# Stepwise mutation of a nanobody against an RNase H-like domain protein

The target is a reverse transcriptase RNase H-like domain-containing protein from Durocryptodira, and the sequence used here may be a single domain of it. The site consists mainly of β-strands, with contributions from loops and a helix. The binder is a 115-residue nanobody (VHH).

Target sequence: MSLRPPNYSKPFHLFVHERGGIASGVLTQLSGPHHFPLAFYSQQIDPVAQETPSCTRTLAAAALLITKAKSLTLGHFTTVWTSHALVNFCGNK

Starting binder: QVQLQESGGGLVQAGGSLRLSCAVSGISVSSLNHYWYRQAPGKQRELVAIIFIQGPKGYADSAKGRFTISRDNTKNTVYLQMDNLKPEDTAVYYCNADDRYNEYWGQGTQVTVSS

Co-folded model of the target and the binder:
């Protein structure tokens, strides 16, 4: 398994999952129809956030991983995908 | 009705391999994010592997380089290929899936790795 360097002429995609207080994610870019992985992330969310409902935990996980991904994305446009649509509605976004 | 049924567990010696299957009925595997979890006796359930609807895969640190998740749309089945198994991998393995609205769980399959 090898990871490609970023192509800054293409948008980034960050897939996020949270369960049990652990944020997991995959940063990708498309090459044709396929997502190519650029990085994998796994990190425990903030202890305070771990005590919150699932929707809030998923939002916290997304924010955490967006921040971790900035070292590669360098602030370029990143589409965030969550495993459950509720994240899109629970944070006033 | 959507159902997830795990199979392929069993007893294997350390260093061996197993392939777990999660057969899905009632919905296409291509419409779901899929996860493998495991739980050893007296321990918390932990995530082992993810495959997102869009194709990206992720692995827990304990599984990286040894386990591979995959999806076969023609058999409507998700697999977990487990290589170089260790006694620490002994657990009940659960297939889990979700979409935008629902979450589904299988009943689990026992994997026992002897030294």
């Amino acid at each position: 398994m090898s990871l490609r360097p970023p192509n800054y002429s293409k948008p980034f995609h960050l897939f996020v999952h949270e369960r049990g207080g652990i944020a997991s994610g995959v940063l990708t870019q498309l090459s044709g129809p396929h997502h190519f992985p650029l990085a994998f992330y796994s990190q425990q969310i903030d202890p305070v956030a771990q005590e919150t409902p699932s929707c809030t935990r998923t939002l916290a996980a997304a924010a955490l991983l967006i921040t971790k991904a900035k070292s590669l994305t360098l602030g370029h446009f990143t589409t965030v995908w969550t495993s459950h649509a509720l994240v899109n509605f629970c944070g006033n976004k | 009705q959507v159902q997830l049924q795990e199979s392929g567990g069993g007893l294997v010696q350390a260093g061996g391999s197993l392939r777990l299957s999660c057969a899905v009925s009632g919905i296409s595997v291509s419409s779901l994010n899929h996860y493998w979890y495991r739980q050893a006796p007296g321990k918390q359930r932990e995530l082992v592997a993810i495959i997102f609807i869009q194709g990206p895969k992720g692995y827990a640190d304990s599984a990286k380089g040894r386990f591979t998740i995959s999806r076969d749309n023609t058999k409507n089945t998700v697999y977990l290929q487990m290589d170089n198994l260790k006694p620490e991998d002994t657990a009940v393995y659960y297939c889990n899936a979700d979409d935008r609205y629902n979450e589904y769980w299988g009943q689990g399959t026992q994997v026992t790795v002897s030294s």

All structures and outcomes described here are model predictions, and none is an experimental measurement. Residues are numbered sequentially along each chain, without an antibody numbering scheme. Each step mutates the best design so far, called the incumbent, and is compared with it. Mutations are always in the binder.

In the starting complex, binder Y35 and Y37 hydrogen-bond to target H17, while Y35 and I50 pack against it. Target R19 forms hydrogen bonds with binder Y37 and N96 and salt bridges with binder D98 and E103. In CDR2, F52, Q54 and P56 gather around target F15, and in CDR1, N33 hydrogen-bonds to the backbone of target S83.

## CDR3 beside the target loop

Step 1 introduces R100P, following which the complex is predicted to be about equally stable. The CDR3 arginine only grazes target A85, and the proline only grazes target S83. Neither is much engaged, which may explain why losing a charge and constraining the backbone matter so little. The starting design remains the incumbent.

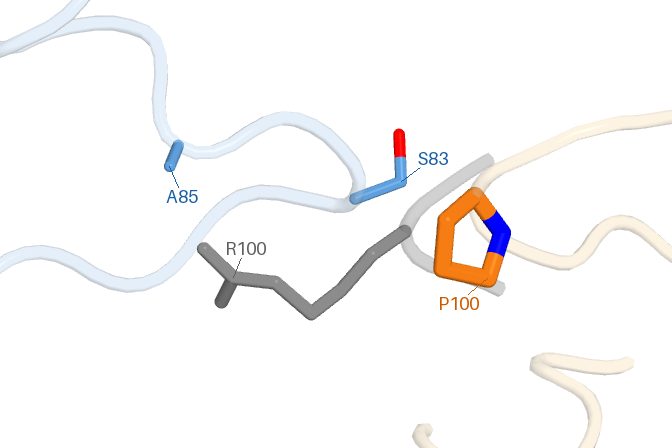
R100P is shown near target S83 and A85, with the old side chain in gray, the new one in orange and target residues in blue. Here and below, any dashes link polar atoms that lie close in one sampled model; the text follows the consensus of the predictions, so the two can differ.

## CDR2 and the strands around target F15

When Q54L+P56K+Y101T is modeled in step 2, the complex is destabilized. In the incumbent, Q54 rests on target F15, P56 lies against target F15, V26, T28 and H35, and Y101 in CDR3 has no steady partner. The variant cannot be placed reliably on the target. A charged lysine may suit the proline's largely nonpolar surroundings poorly, but the three effects cannot be separated, and none of the mutations is kept.

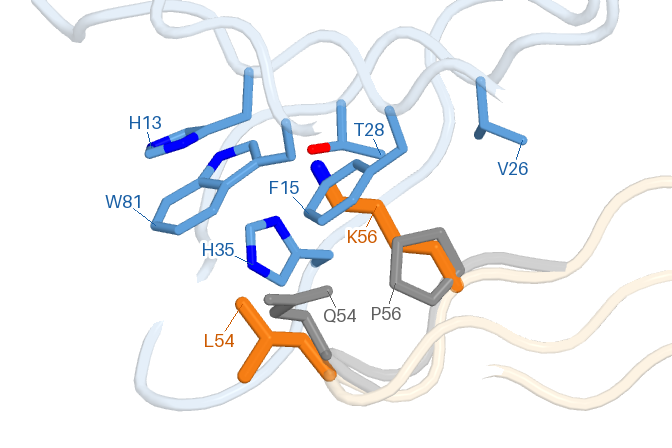
P56K and Q54L are overlaid on the incumbent's pose, with target F15, V26, T28, H35 and W81.

In the step 3 model, Q54F appears to leave the binder worse at binding the target. The glutamine packs against target F15, whereas the phenylalanine variant has no dependable pose. An aromatic neighbor on the target is evidently not enough to make a ring useful here, and Q54 stays.

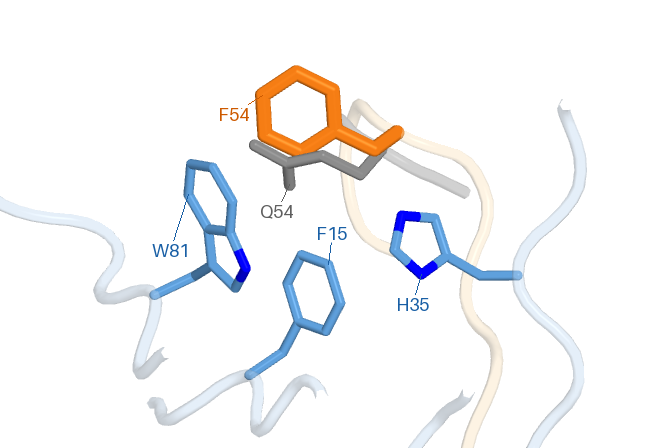
Q54F is shown with target F15, H35 and W81.

The Q54S variant of step 4 has a lower predicted affinity than the incumbent. Its placement is uncertain, so it is unknown whether serine still reaches target F15. Since a larger nonpolar residue and a smaller polar one both fare worse, the position may need glutamine's combination of reach and polarity. Q54 is again retained.

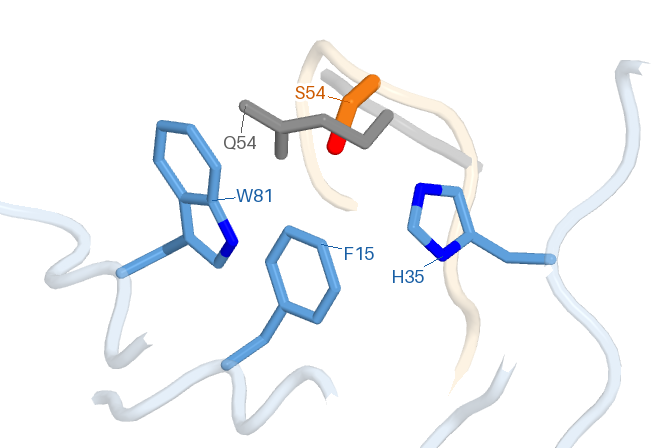
Q54S is shown with target F15, H35 and W81.

With F52K, in step 5, the binder is expected to grip the target less well. The phenylalanine lies across target F15, V16 and H17, and no reliable complex emerges with lysine. Replacing a flat hydrophobic ring with a flexible, charged chain probably sacrifices packing on this strand. The mutation is discarded.

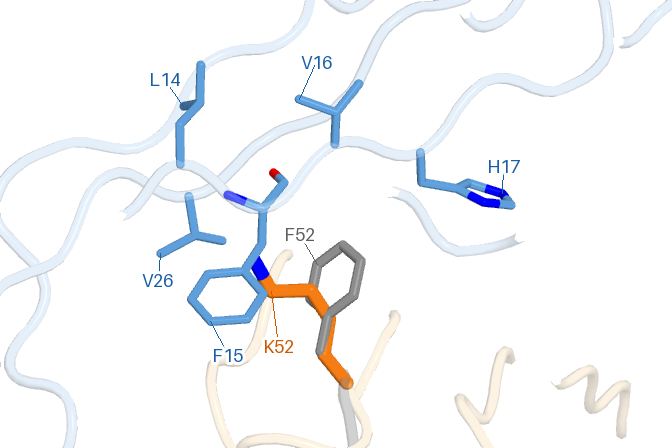
F52K is overlaid on the incumbent's pose, with target F15, V16, H17 and V26.

Step 6 gives the P56N variant, which is predicted to bind the target worse. Proline fits against target F15, V26, T28 and H35, but the asparagine's contacts cannot be assigned with confidence. A polar amide is costly to bury without hydrogen-bond partners, which may be the difficulty on this patch. The incumbent is unchanged.

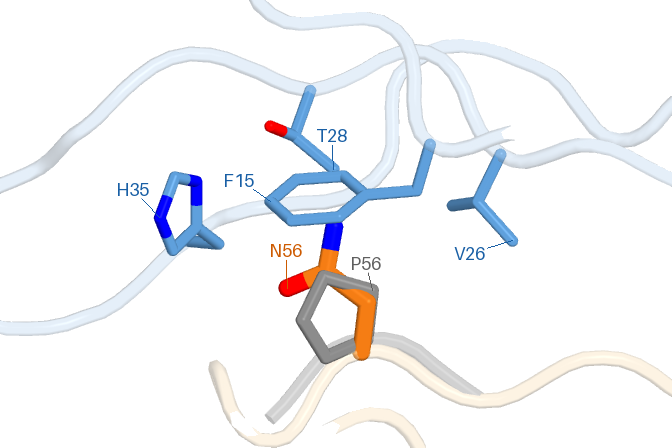
P56N is overlaid on the incumbent's pose, with target F15, V26, T28 and H35.

Following F52M in step 7, the computed complex is less stable. The ring's packing on target F15, V16 and H17 gives way to an uncertain pose. Methionine is hydrophobic and uncharged, so this result and that of F52K together suggest a need for a broad, rigid side chain. The methionine is not kept.

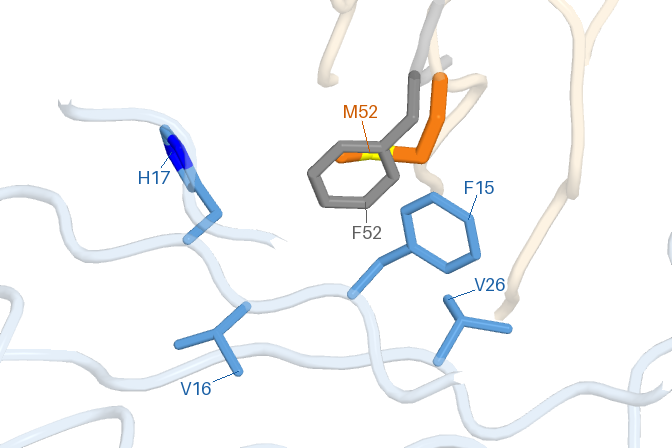
F52M is shown with target F15, V16, H17 and V26.

When F52W is modeled in step 8, the complex is stabilized. Tryptophan preserves the contacts with target F15, V16 and H17 and extends to G25 and V26 on another strand, while binder P56 loses its contact with target V26. The indole keeps the flat aromatic face that lysine and methionine lack and spreads it over more of the sheet, which plausibly accounts for the gain. The F52W variant becomes the incumbent.

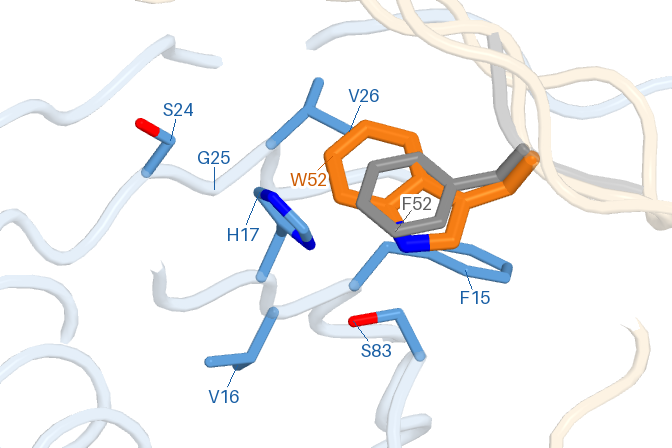
F52W is shown with target F15, V16, H17, S24, G25 and V26.

## The CDRs facing target H17, F40 and F89

In the step 9 model, Y35S+P56A+R100P appears to leave the binder better at binding the target. Binder Y35 hydrogen-bonds to and packs against target H17, which the serine merely brushes. Binder A56 retains the proline's contacts with target F15 and H35 but not T28. Binder R100, which in this incumbent rests on target A85, becomes a proline in marginal contact with target S83 and L86. Elsewhere, binder Y59 gains packing against target F40.

The mutated positions mostly lose contacts, so these do not readily explain the improvement. R100P alone is neutral in the starting design, and no single mutation can be credited here. All three pass into the new incumbent.

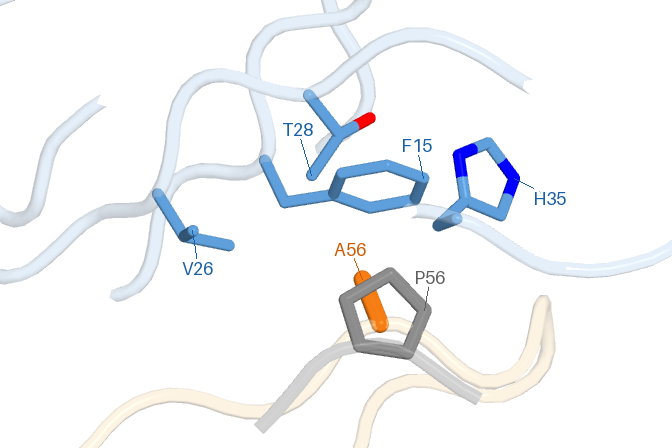
P56A is shown with target F15, V26, T28 and H35.

For I50F, in step 10, the predicted affinity is far lower than the incumbent's. The CDR2 isoleucine packs against target H17, and the phenylalanine variant finds no well-defined placement. Binder W52 also leans on that histidine, so there may be too little room for another ring. I50 is retained.

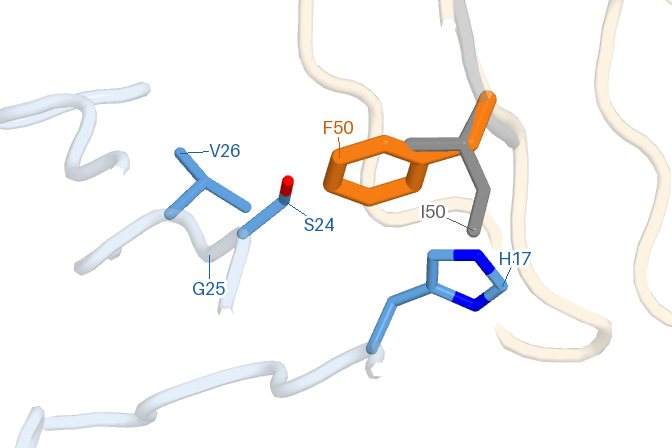
I50F is overlaid on the incumbent's pose, with target H17, S24, G25 and V26.

With Y101D, in step 11, the modeled grip on the target is about the same. The tyrosine by now packs against target F89 in the helix, whereas aspartate scarcely reaches it. Binder E103 meanwhile gains packing against target R19. Either the tyrosine's contact is worth little or the two changes offset each other, and the incumbent stands.

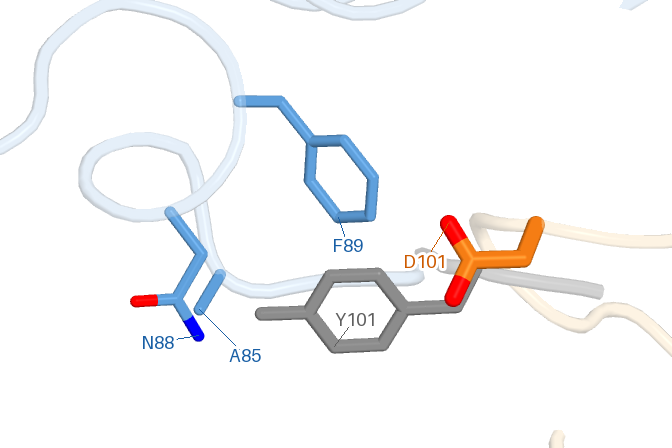
Y101D is shown with target A85, N88 and F89.

Step 12 gives the Y59Q variant, which is predicted to bind the target better. The CDR2 tyrosine contacts target M1 and F40, while glutamine contacts only F40, and binder K64 loses its own packing on that ring. The contacts do not explain the gain, although a slimmer side chain may settle more easily beside target F40. Y59Q is carried forward.

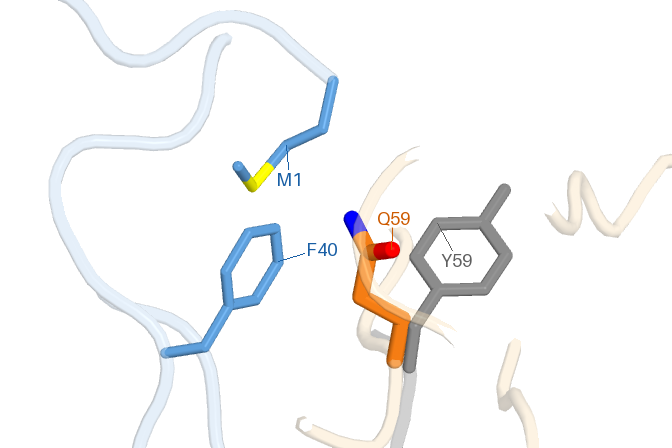
Y59Q is shown with target M1 and F40.

Following Q59W in step 13, the complex is predicted to be less stable. Glutamine lies against target F40, but the larger tryptophan makes only glancing contact. Both aromatic residues seen at this position fare worse than glutamine, suggesting that a bulky ring fits awkwardly. Q59 stays.

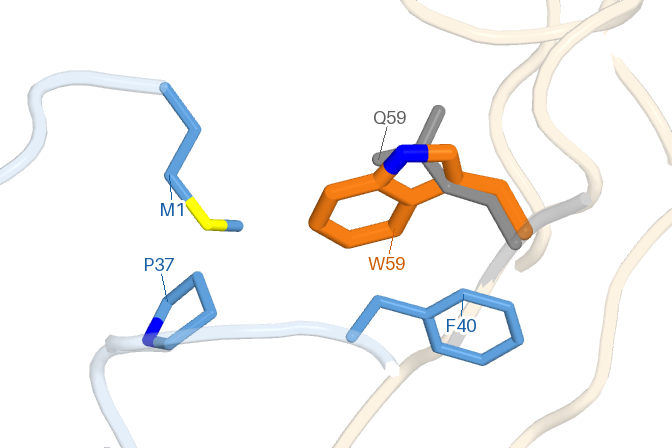
Q59W is shown with target M1, P37 and F40.

When W52I+G58V+Q59L is modeled in step 14, the complex is strongly destabilized. In the incumbent, W52 spans target F15, V16, H17, G25 and V26 and now also hydrogen-bonds to the V16 backbone. Binder G58 skims target F40, and Q59 packs against it. The variant cannot be positioned with confidence. Isoleucine offers neither the indole's surface nor its hydrogen-bond donor, and valine restricts a backbone that glycine leaves flexible, but the loss cannot be apportioned. All three mutations are dropped.

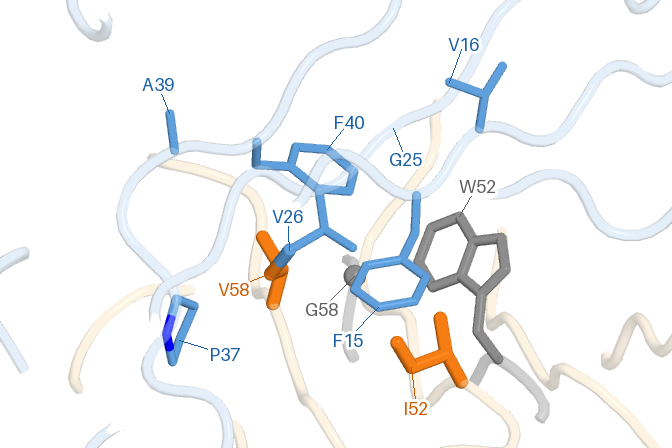
W52I and G58V are shown with target F15, V16, G25, V26 and F40.

## CDR1, CDR3 and the polar contacts at target H17 and R19

In the step 15 model, N33L+Q59M+D99N appears to leave the binder worse at binding the target. Binder N33, now only lightly touching target T82 and S83, becomes a leucine that packs against target H17. Methionine at position 59 has less contact with target F40 than glutamine has, and position 99 stays at the fringe of target S83. Binder Y37 loses its hydrogen bonds to target H17 and R19. The leucine may disturb this polar network, though its effect is not isolated. The variant is set aside.

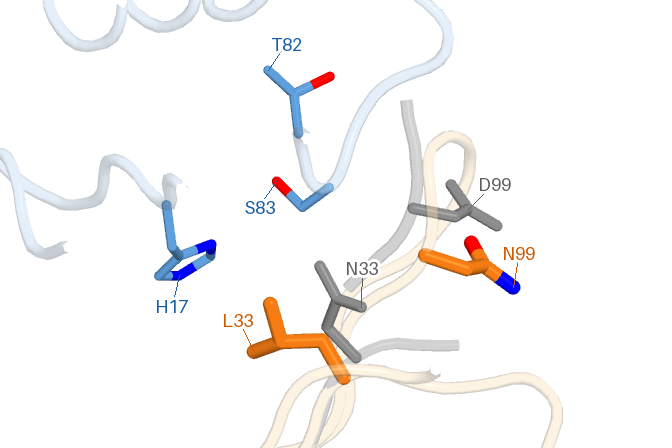
N33L and D99N are shown with target H17, T82 and S83.

The D98W variant of step 16 has a lower computed affinity than the incumbent. Aspartate forms a salt bridge with target R19, whereas tryptophan packs against target H17 and S83. Hydrogen bonds also disappear between binder Y37 and target H17 and R19, and between binder W52 and the target V16 backbone. The added nonpolar contact apparently does not repay the lost charge pairing and hydrogen bonding, and D98 is retained.

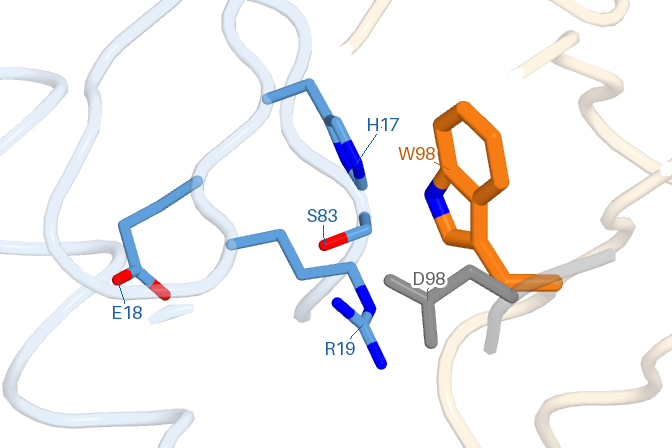
D98W is shown with target H17, E18, R19 and S83.

With Y101I, in step 17, the binder is expected to hold the target about as well as before. Isoleucine takes over the tyrosine's packing against target F89, while binder W105 loses its contact with target R19. Aromatic, acidic and aliphatic residues thus perform alike at position 101, which suggests a tolerant edge of the interface. The incumbent keeps Y101.

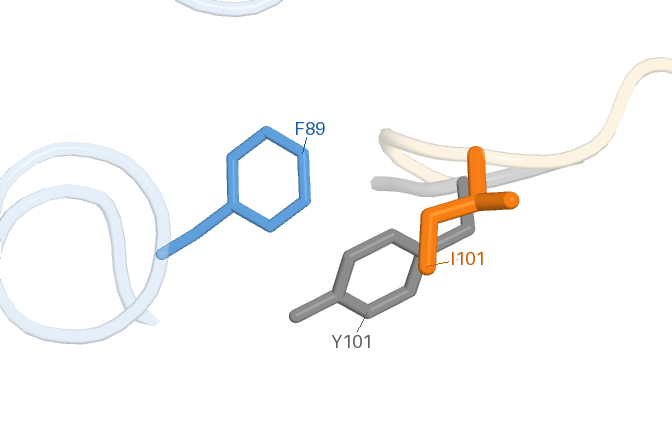
Y101I is shown with target F89.

Step 18 gives the W52M+A56R+E103V variant, which is predicted to bind the target far worse. It replaces the tryptophan that covers the sheet and bonds to the target V16 backbone, the alanine against target F15 and H35, and the glutamate paired with target R19. No trustworthy pose results. The methionine is consistent with the loss in step 7, but a bulky cation at position 56 and the removal of a salt bridge could also contribute. None is adopted.

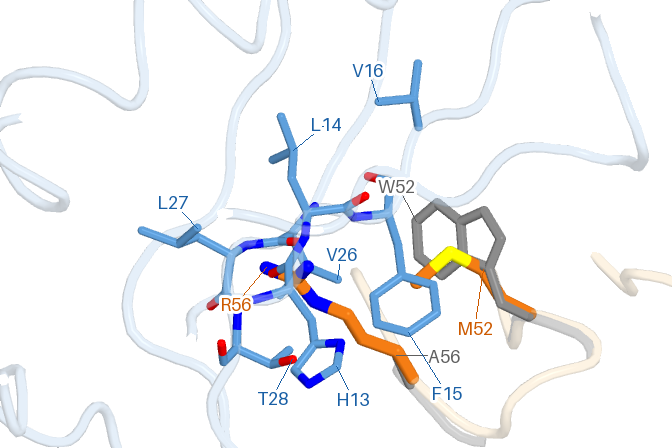
W52M and A56R are overlaid on the incumbent's pose, with target H13, F15, V16, V26 and T28.

## The interface as a whole

The best design is that of step 12, which carries Y35S+F52W+P56A+Y59Q+R100P. It is predicted to bind far better than the starting design, and its interface is modeled with moderate confidence.

Final binder: QVQLQESGGGLVQAGGSLRLSCAVSGISVSSLNHSWYRQAPGKQRELVAIIWIQGAKGQADSAKGRFTISRDNTKNTVYLQMDNLKPEDTAVYYCNADDPYNEYWGQGTQVTVSS

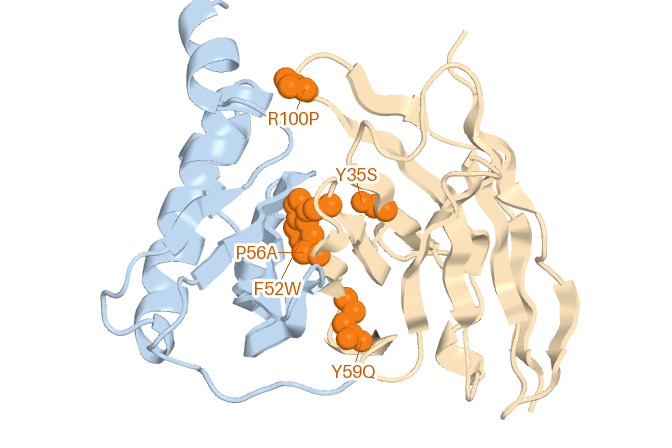
The final complex is shown with the target in pale blue, the binder in pale orange and the side chains that differ from the start as orange spheres.

The predictions favor a binder that covers the target's strands with CDR2. Position 52 calls for a large aromatic residue, with tryptophan, which reaches target G25 and V26, preferred to phenylalanine. Around it, the favored residues are isoleucine at 50 against target H17, glutamine at 54 against target F15 and W81, a compact alanine or proline at 56 against target F15 and H35, and glutamine at 59 against target F40.

The predictions also favor an intact polar network, in which framework Y37 hydrogen-bonds to target H17 and R19 while the acidic D98 and E103 of CDR3 pair with that arginine. Of these binder residues, only D98 is tested alone. Binder P100 and Y101 lie against target F89, but both positions appear permissive.

The changes to avoid, according to the models, are lysine or methionine at 52, serine at 54, asparagine at 56, and the aromatic rings tried at 50, 54, 59 and 98. Added bulk is predicted to help at position 52, where it extends existing packing across the sheet, whereas new packing on target H17 is disfavored when it comes at the expense of the polar contacts.